User: What surface does this 63-residue minibinder cover on its target, Mycobacterium tuberculosis paralogous family 11?

Target: MAEREQVQDSSVDWVADHVARYVRTDGADGHEWRPGVFTLLLTTRGRRSGSLRRTALIYGRDGDAYLLVASRGGTPEHPSWYLNLLDDPRVEVQVGAERFTARARVASPAEKPRMWATMAAIWPDYDDYQTRTDREIPVVVLERS

Starting binder: KEGPMSKEDKKMYDFIMKKFRKVKTKEGLKKLLKELEKIIKKMSKDSFQRMEYLLHELLDEED

The two are predicted to dock like this:
């Protein structure tokens, strides 16, 4: 049996528990975060450690692509998962029960207004997060590979 | 589909957000969460879920 590389989940217990339930239930517990708001699990390679890191994120769609917002609640710092995928854009994704690999990229200036609007329609708090920081919060586009 | 928070919930949300944004260690985050537990539990279900996602984003900071 081939050994799979072990994913390093968050050291914050309730964050790790959420991801674990999502994985264990093939998304039945976790995919729909609240009515009409869906999350995916994103696995990135840690840019400093080299370990695989996994987190749950609200996502939207633009055609066949998945959209993420690297908001980290509007703090001045980019989230670690975003910095990781800038370093290595090859990511693993789970959406409900479906698992696949993707290549991540940052939405271009031309794309961002449309993609941001899509995400803010799903989760209006993104607009609030942007008001809390001078950092231009990126939209990440995941394209299935 | 998603409505605005009540005035009370928004005040609690903003207070909590300011507190968590200042914390840099996992031990500090766990301590703060415990200190704010009663406030978080008073929020409406909708506001609590919004707070929960915000906290998830703030706390999940391992490379």
């Amino acid at each position: 049996m081939a050994e799979r590389e072990q994913v390093q989940d968050s050291s914050v217990d309730w964050v790790a528990d959420h991801v674990a339930r999502y994985v264990r239930t093939d998304g039945a517990d976790g995919h729909e975060w609240r009515p009409g708001v869906f999350t995916l699990l994103l696995t990135t390679r840690g840019r400093r450690s080299g370990s695989l890191r996994r987190t749950a994120l609200i996502y939207g769609r633009d055609g066949d692509a998945y959209l993420l917002v690297a908001s980290r609640g509007g703090t001045p710092e980019h989230p670690s998962w975003y910095l990781n995928l800038l370093d290595d854009p090859r990511v693993e994704v789970q959406v409900g029960a479906e698992r696949f690999t993707a290549r991540a990229r940052v939405a271009s200036p031309a794309e961002k207004p449309r993609m941001w609007a899509t995400m803010a329609a799903i989760w209006p708090d993104y607009d609030d997060y942007q008001t809390r920081t001078d950092r231009e919060i990126p939209v990440v586009v995941l394209e299935r590979s | 589909k998603e409505g605005p928070m009540s005035k009370e919930d928004k005040k609690m949300y903003d207070f909590i957000m300011k507190k968590f944004r200042k914390v840099k260690t996992k031990e500090g985050l766990k301590k703060l969460l415990k200190e704010l537990e009663k406030i978080i539990k008073k929020m409406s279900k909708d506001s609590f879920q919004r707070m929960e996602y915000l906290l998830h984003e703030l706390l999940d900071e391992e490379d």

Advisor: It covers a tryptophan-rich patch and neighbouring loops lined with arginine, serine and glycine, mainly through its third helix and acidic tail. All structures and binding outcomes here come from evaluating computer models, not from measurements.

User: Binder Leu55, in helix 3, rests on target Trp14. Which should bind more strongly, Leu55→Arg or the parent, meaning the best design so far?

Advisor: Neither; they look equivalent in the predictions, so the parent stays. Arginine only grazes target Trp14, suggesting that the leucine's contact is dispensable.

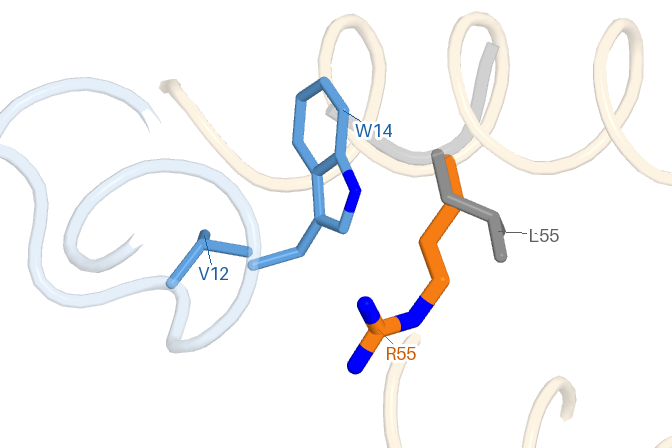
Leu55→Arg near target Val12 and Trp14, with the old side chain gray, the new one orange and target residues blue. Only one of the repeated predictions is pictured each time, with dashes for its possible hydrogen bonds; some don't hold up in repeat predictions, and the text doesn't count them.

User: Binder His56 touches target Val15 and hydrogen-bonds to the Ala56 backbone, while binder Leu59 meets target Val12 and Trp14. Does His56→Tyr/Leu59→Phe bind less well?

Advisor: No, it is predicted to bind just as well, and is not kept. Tyrosine preserves histidine's contacts and adds target Trp14 and His18, while phenylalanine finds no stable partner. Gain and loss may cancel.

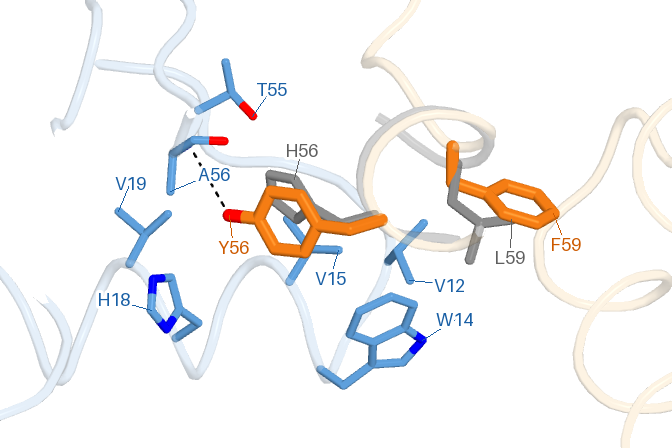
His56→Tyr/Leu59→Phe with target Val12, Trp14, Val15, His18 and Ala56.

User: Binder Tyr53 sits against target Trp33, Ile58 and Trp123, and binder Glu57 hydrogen-bonds to target Ser71 and Gly73. True or false: Tyr53→Pro/Glu57→Ile changes binding very little.

Advisor: False; predicted binding deteriorates. The binder shifts, proline retains only target Trp33, and isoleucine meets target Arg72 and Tyr129 without hydrogen bonds. Proline may also distort helix 3, so either substitution could be responsible.

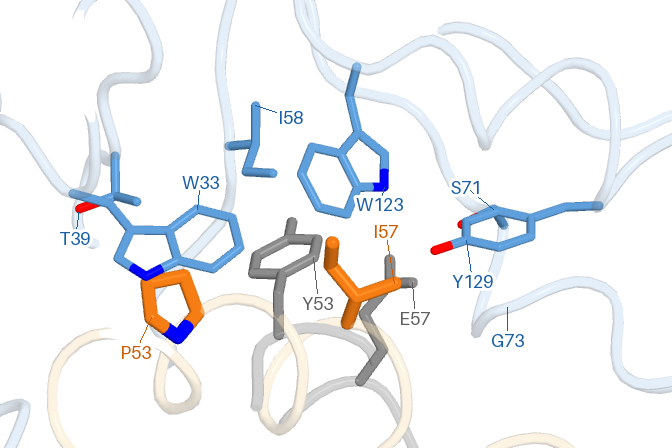
Tyr53→Pro/Glu57→Ile with target Trp33, Ile58, Ser71, Gly73 and Trp123.

User: Binder Glu57 and Leu58 both lean on target Arg72. Does Glu57→His/Leu58→Tyr retain less affinity than the parent?

Advisor: Yes, it is expected to retain less. The mutant cannot be placed reliably on the target, so there are no new contacts to explain the loss.

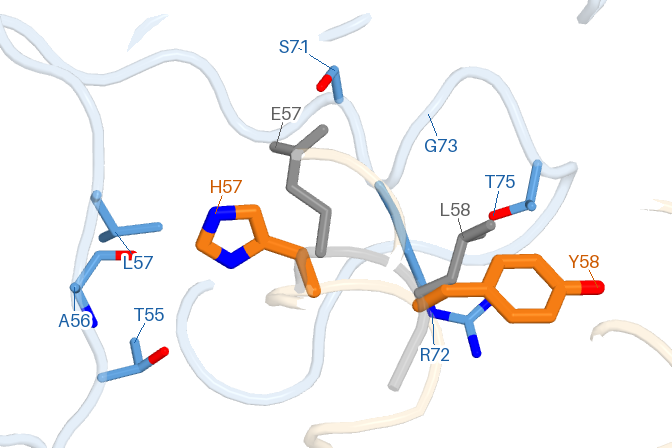
Glu57→His/Leu58→Tyr with target Ser71, Arg72 and Gly73.

User: Binder Gln49 skims target Trp33 and Arg34, and binder Leu55 touches target Trp14. How does Gln49→Gly/Leu55→Ala rank against the parent?

Advisor: They are modelled as equivalent, and the parent stays. Glycine remains marginal and alanine makes no lasting contact, so neither original side chain seems essential.

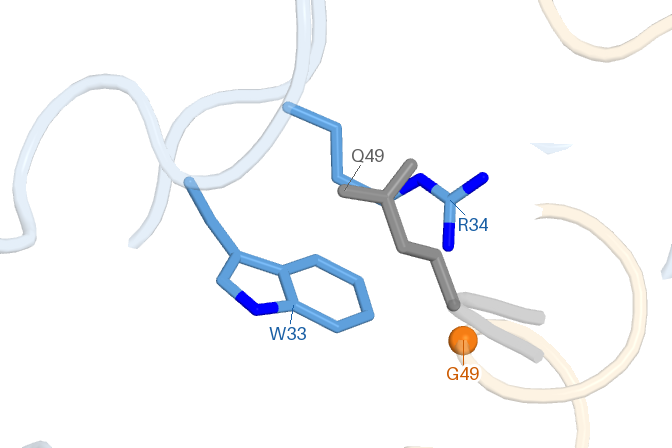
Gln49→Gly beside target Trp33 and Arg34.

User: Binder Leu58 contacts target Arg72. The binder's terminal Asp63 hydrogen-bonds to target Arg48 and Ser49 and forms a salt bridge with Arg53. Does Leu58→Lys/Asp63→Glu bind less well?

Advisor: Yes, less well in the predictions. The binder moves, lysine sits near the positive target Arg72, and glutamate has no settled contact. Charge repulsion and a released tail are both plausible causes.

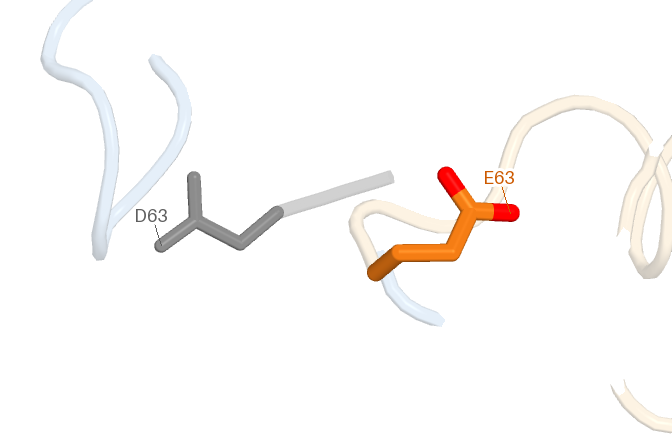
Asp63→Glu, with the old binder overlaid on the new pose and no target residue near enough to draw.

User: Binder Glu57 holds the target's Ser71 loop, and binder Asp63 its Ser49 loop. True or false: Glu57→Asp/Asp63→Glu makes little difference.

Advisor: False; computed binding weakens. Aspartate still hydrogen-bonds to its loop, but glutamate loses the bond to target Arg48 and the salt bridge to Arg53. Both charges are preserved, so side-chain length probably matters at one or both sites.

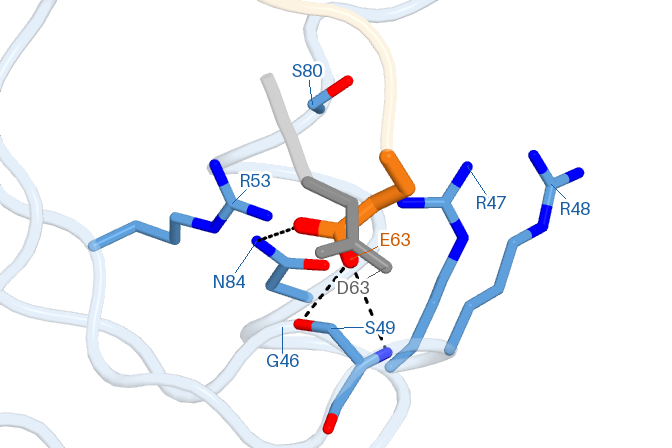
Asp63→Glu with target Gly46, Arg48, Ser49 and Arg53.

User: Binder Gln49 lies at the edge of target Arg34, and binder His56 against target Val15 and Ala56. Does Gln49→Glu/His56→Tyr retain less affinity?

Advisor: No, predicted affinity is about the same, so the parent stands. Glutamate forms a salt bridge with target Arg34, and tyrosine again adds target Trp14 and His18. Extra contacts need not bring an advantage.

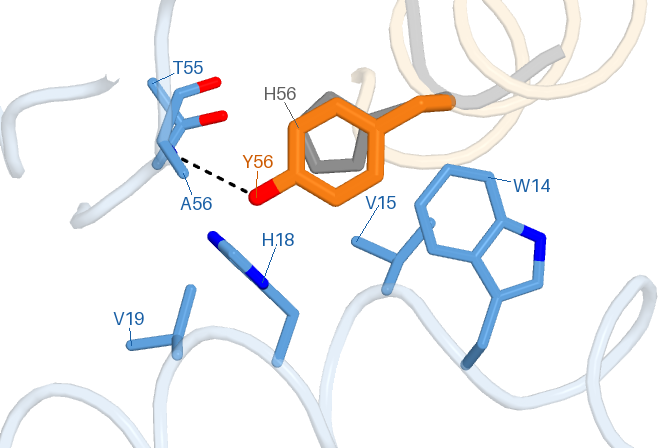
His56→Tyr with target Trp14, Val15, His18 and Ala56.

User: Binder Glu57 bonds to target Ser71 and Gly73, and binder Asp63 pairs with target Arg53. Which binds more strongly, Glu57→Tyr/Asp63→Asn or the parent?

Advisor: The parent, by a wide predicted margin. No dependable bound arrangement emerges. Removing two acids that face arginine-bearing loops may strip away important anchors.

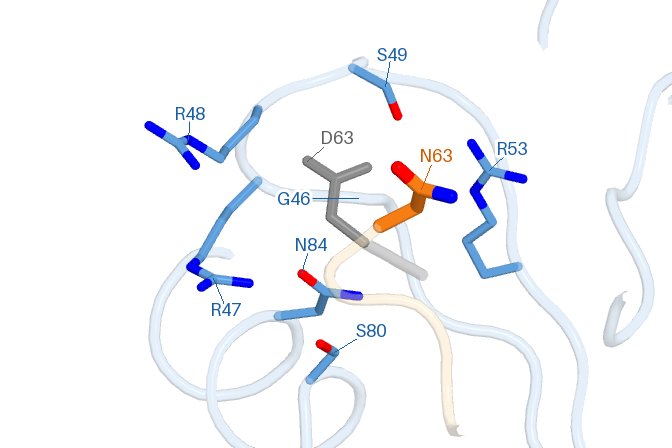
Asp63→Asn with target Arg48, Ser49 and Arg53.

User: Binder Leu55 touches target Trp14, and binder Glu62 forms a salt bridge with target Arg53. Does Leu55→Trp/Glu62→His bind less well?

Advisor: No, modelled binding is comparable, and neither substitution is kept. Tryptophan meets target Ser11, while histidine rests on target Arg53 and bonds through its backbone to target Ser80. This salt bridge appears replaceable.

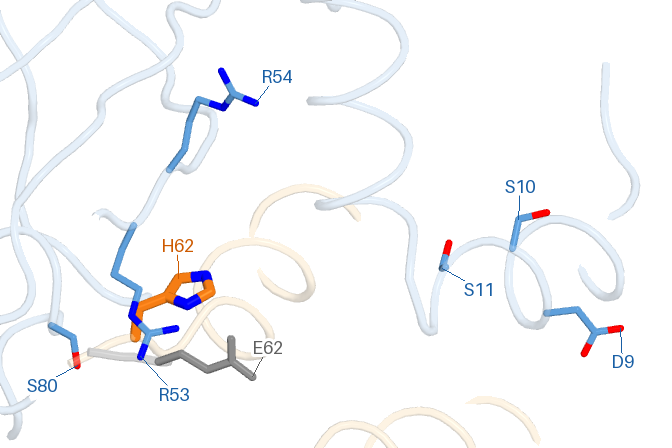
Glu62→His with target Ser11, Arg53 and Ser80.

User: Binder Glu52 lies against target Trp14 and Trp33, and binder Leu58 against target Arg72. True or false: Glu52→Gln/Leu58→Glu hardly alters binding.

Advisor: False; binding is predicted to decline. Glutamine keeps only target Trp14, and the new glutamate touches target Thr75 instead of Arg72. Lost packing at either site could account for this.

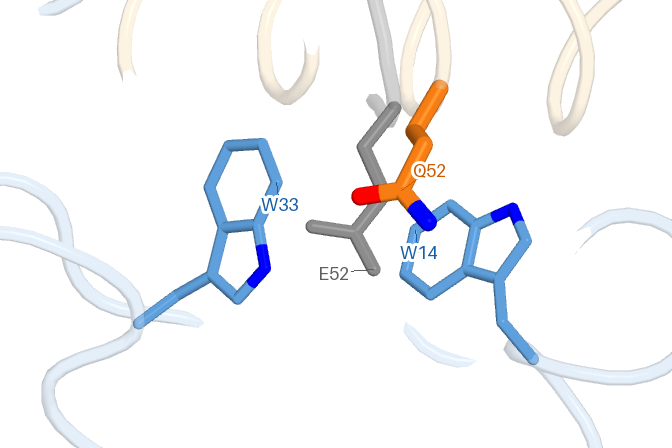
Glu52→Gln beside target Trp14 and Trp33.

User: In the binder's tail, Glu61 makes a salt bridge to target Arg72 and a backbone hydrogen bond to target Ser80. Does Glu61→Asn retain less affinity?

Advisor: No, it is predicted to hold more, and becomes the parent. Asparagine only brushes those residues, so local contacts do not explain the gain. Elsewhere, binder Arg21 now meets target Arg132 and binder Gln49 meets target Trp33, which may help.

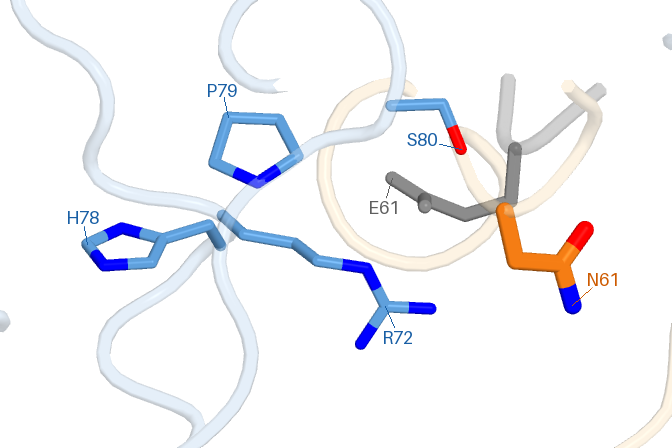
Glu61→Asn with target Arg72, Pro79 and Ser80.

User: In this parent, the backbone of binder Leu58 hydrogen-bonds to target Arg72. Which ranks higher, Leu58→Asp or the parent?

Advisor: The parent is predicted to bind far more strongly. Aspartate gains a salt bridge to target Arg72, but the binder shifts: its Tyr53 loses target Trp123, and its Glu57 loses the bond to target Gly73. Leucine probably helps seat helix 3 in a way that a charge pair cannot replace.

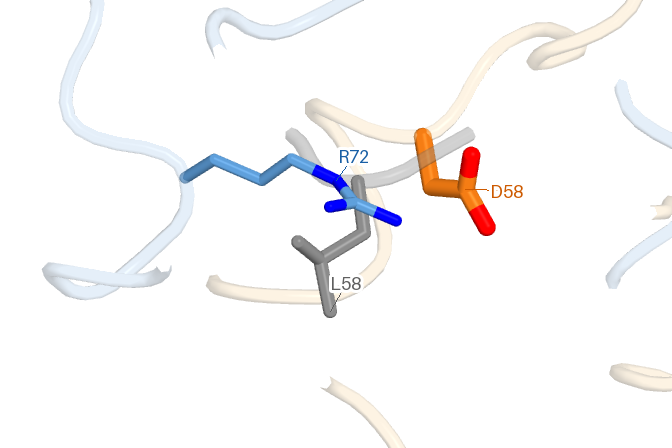
Leu58→Asp near target Arg72, with the old binder overlaid on the new pose.

User: Glu2, in the binder's opening loop, pairs with target Arg34. Binder Tyr53 touches target Trp33 and Trp123 and hydrogen-bonds to the Ile58 backbone. Does Glu2→Leu/Tyr53→Trp bind less well?

Advisor: No, it is predicted to bind better, and both substitutions carry forward. Leucine settles on target Trp123. Tryptophan gives up the hydrogen bond but keeps the packing and adds target Thr39 and Leu57. Fuller coverage of this nonpolar patch is a likely reason, though the two contributions cannot be separated.

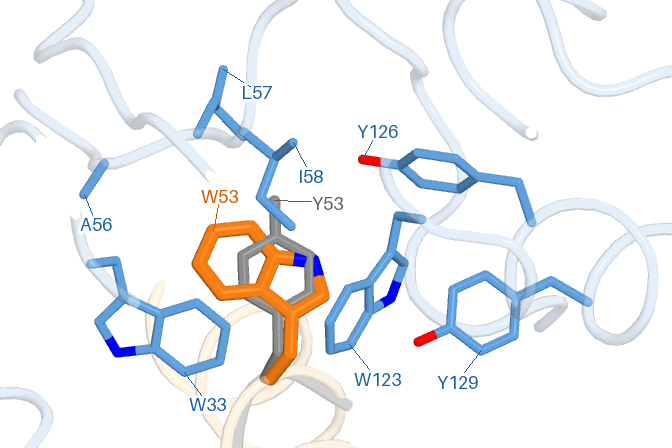
Tyr53→Trp with target Trp33, Leu57, Ile58 and Trp123.

User: Binder Glu52 now touches target Trp33 and pairs with Arg34, while binder Asn61 contacts target Arg72 and hydrogen-bonds to Ser80. True or false: Glu52→Gln/Asn61→Asp changes binding very little.

Advisor: False; computed binding improves, making this the parent. Glutamine lies against target Trp14 and bonds to it through its own backbone, while aspartate scarcely reaches target Arg53 and Ser80. Binder Trp53 also gains target Trp14, so helix 3 may sit better. This hints that Leu58→Glu was the costly part of the earlier mutant containing Glu52→Gln.

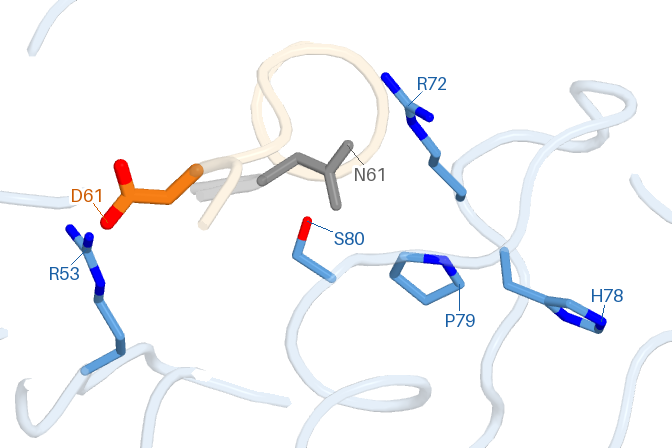
Asn61→Asp with target Arg53, Arg72 and Ser80.

User: Binder Leu29, in helix 2, has no consistent target contact, and binder Asp61 grazes target Arg53 and Ser80. Does Leu29→Lys/Asp61→Asn retain less affinity?

Advisor: No, it is expected to retain about the same, and the parent stays. Asparagine recovers target Arg72 and the hydrogen bonds to Ser80, while lysine brings a positive charge near that arginine. The effects may offset each other, or both may be small.

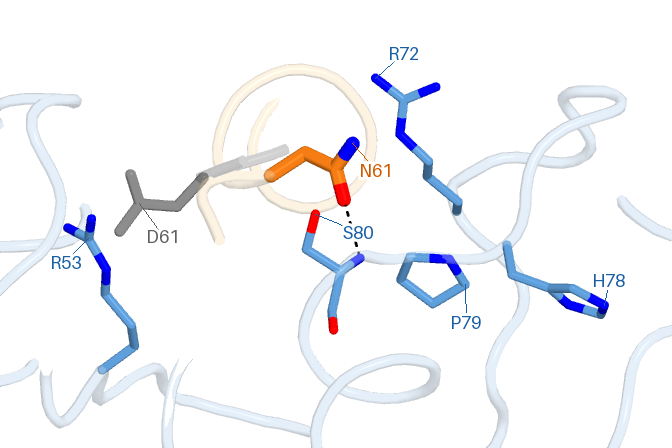
Asp61→Asn with target Arg72, Pro79 and Ser80.

User: Binder Arg21, in helix 1, hydrogen-bonds to the backbones of target Gly74 and Arg132, and binder Gln49 bonds to target Arg34. Which binds more strongly, Arg21→His/Gln49→Ser or the parent?

Advisor: The mutant appears stronger in the predictions and is kept. Histidine bonds to the target's Gly73 backbone and nestles against its Gly74, Thr75 and Arg132, while serine preserves the bond to target Arg34. A closer fit with less positive charge may help, but neither substitution is tested alone.

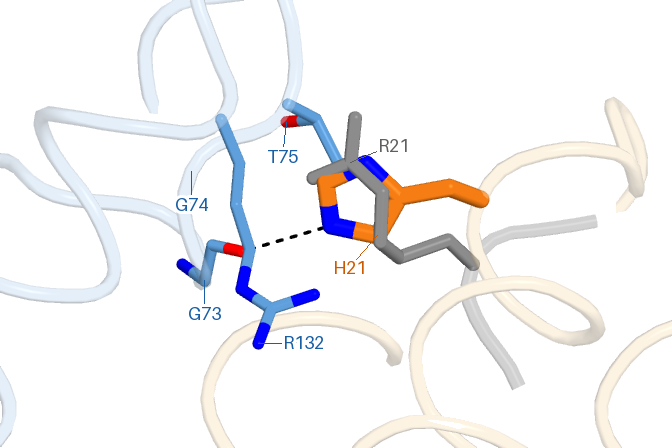
Arg21→His with target Gly73, Gly74, Thr75 and Arg132.

User: Which design comes out best overall?

Advisor: The one carrying Glu2→Leu/Arg21→His/Gln49→Ser/Glu52→Gln/Tyr53→Trp/Glu61→Asp. It is predicted to bind far better than the start, with a confidently modelled interface.

Its sequence: KLGPMSKEDKKMYDFIMKKFHKVKTKEGLKKLLKELEKIIKKMSKDSFSRMQWLLHELLDDED

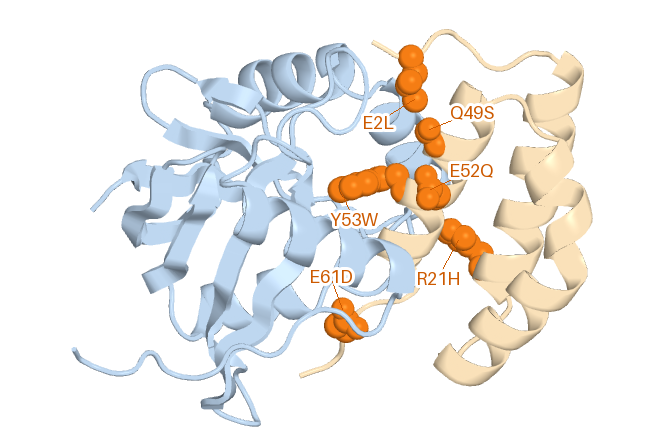
The whole final complex, with the target pale blue, the binder pale orange and side chains that differ from the start as orange spheres.

User: What does this target want from a binder?

Advisor: The predictions favor a large aromatic at binder position 53, with tryptophan reaching target Trp14, Trp33, Leu57, Ile58 and Trp123, and binder Leu2 alongside. Around that core they favor polar, largely neutral binder residues: His21 at the target's Gly73 loop, and Ser49 and Gln52 by target Arg34. Each of these arrives in a pair, so its individual value is uncertain.

They also favor keeping binder Glu57 to hydrogen-bond with the target's Ser71 loop, the nonpolar binder Leu58 next to it, and binder Asp63 to hold target Ser49 and Arg53. Binder positions 55, 56, 59 and 62 tolerate the replacements tried, and position 61 suits the short asparagine or aspartate.

The clearest thing to avoid is aspartate at binder position 58, despite its salt bridge. Other charges there, proline at binder position 53, and even conservative changes to binder Glu57 and Asp63 also look unfavorable, though that evidence comes from double mutants. On this arginine-rich surface, an acid's placement seems to matter more than its charge alone.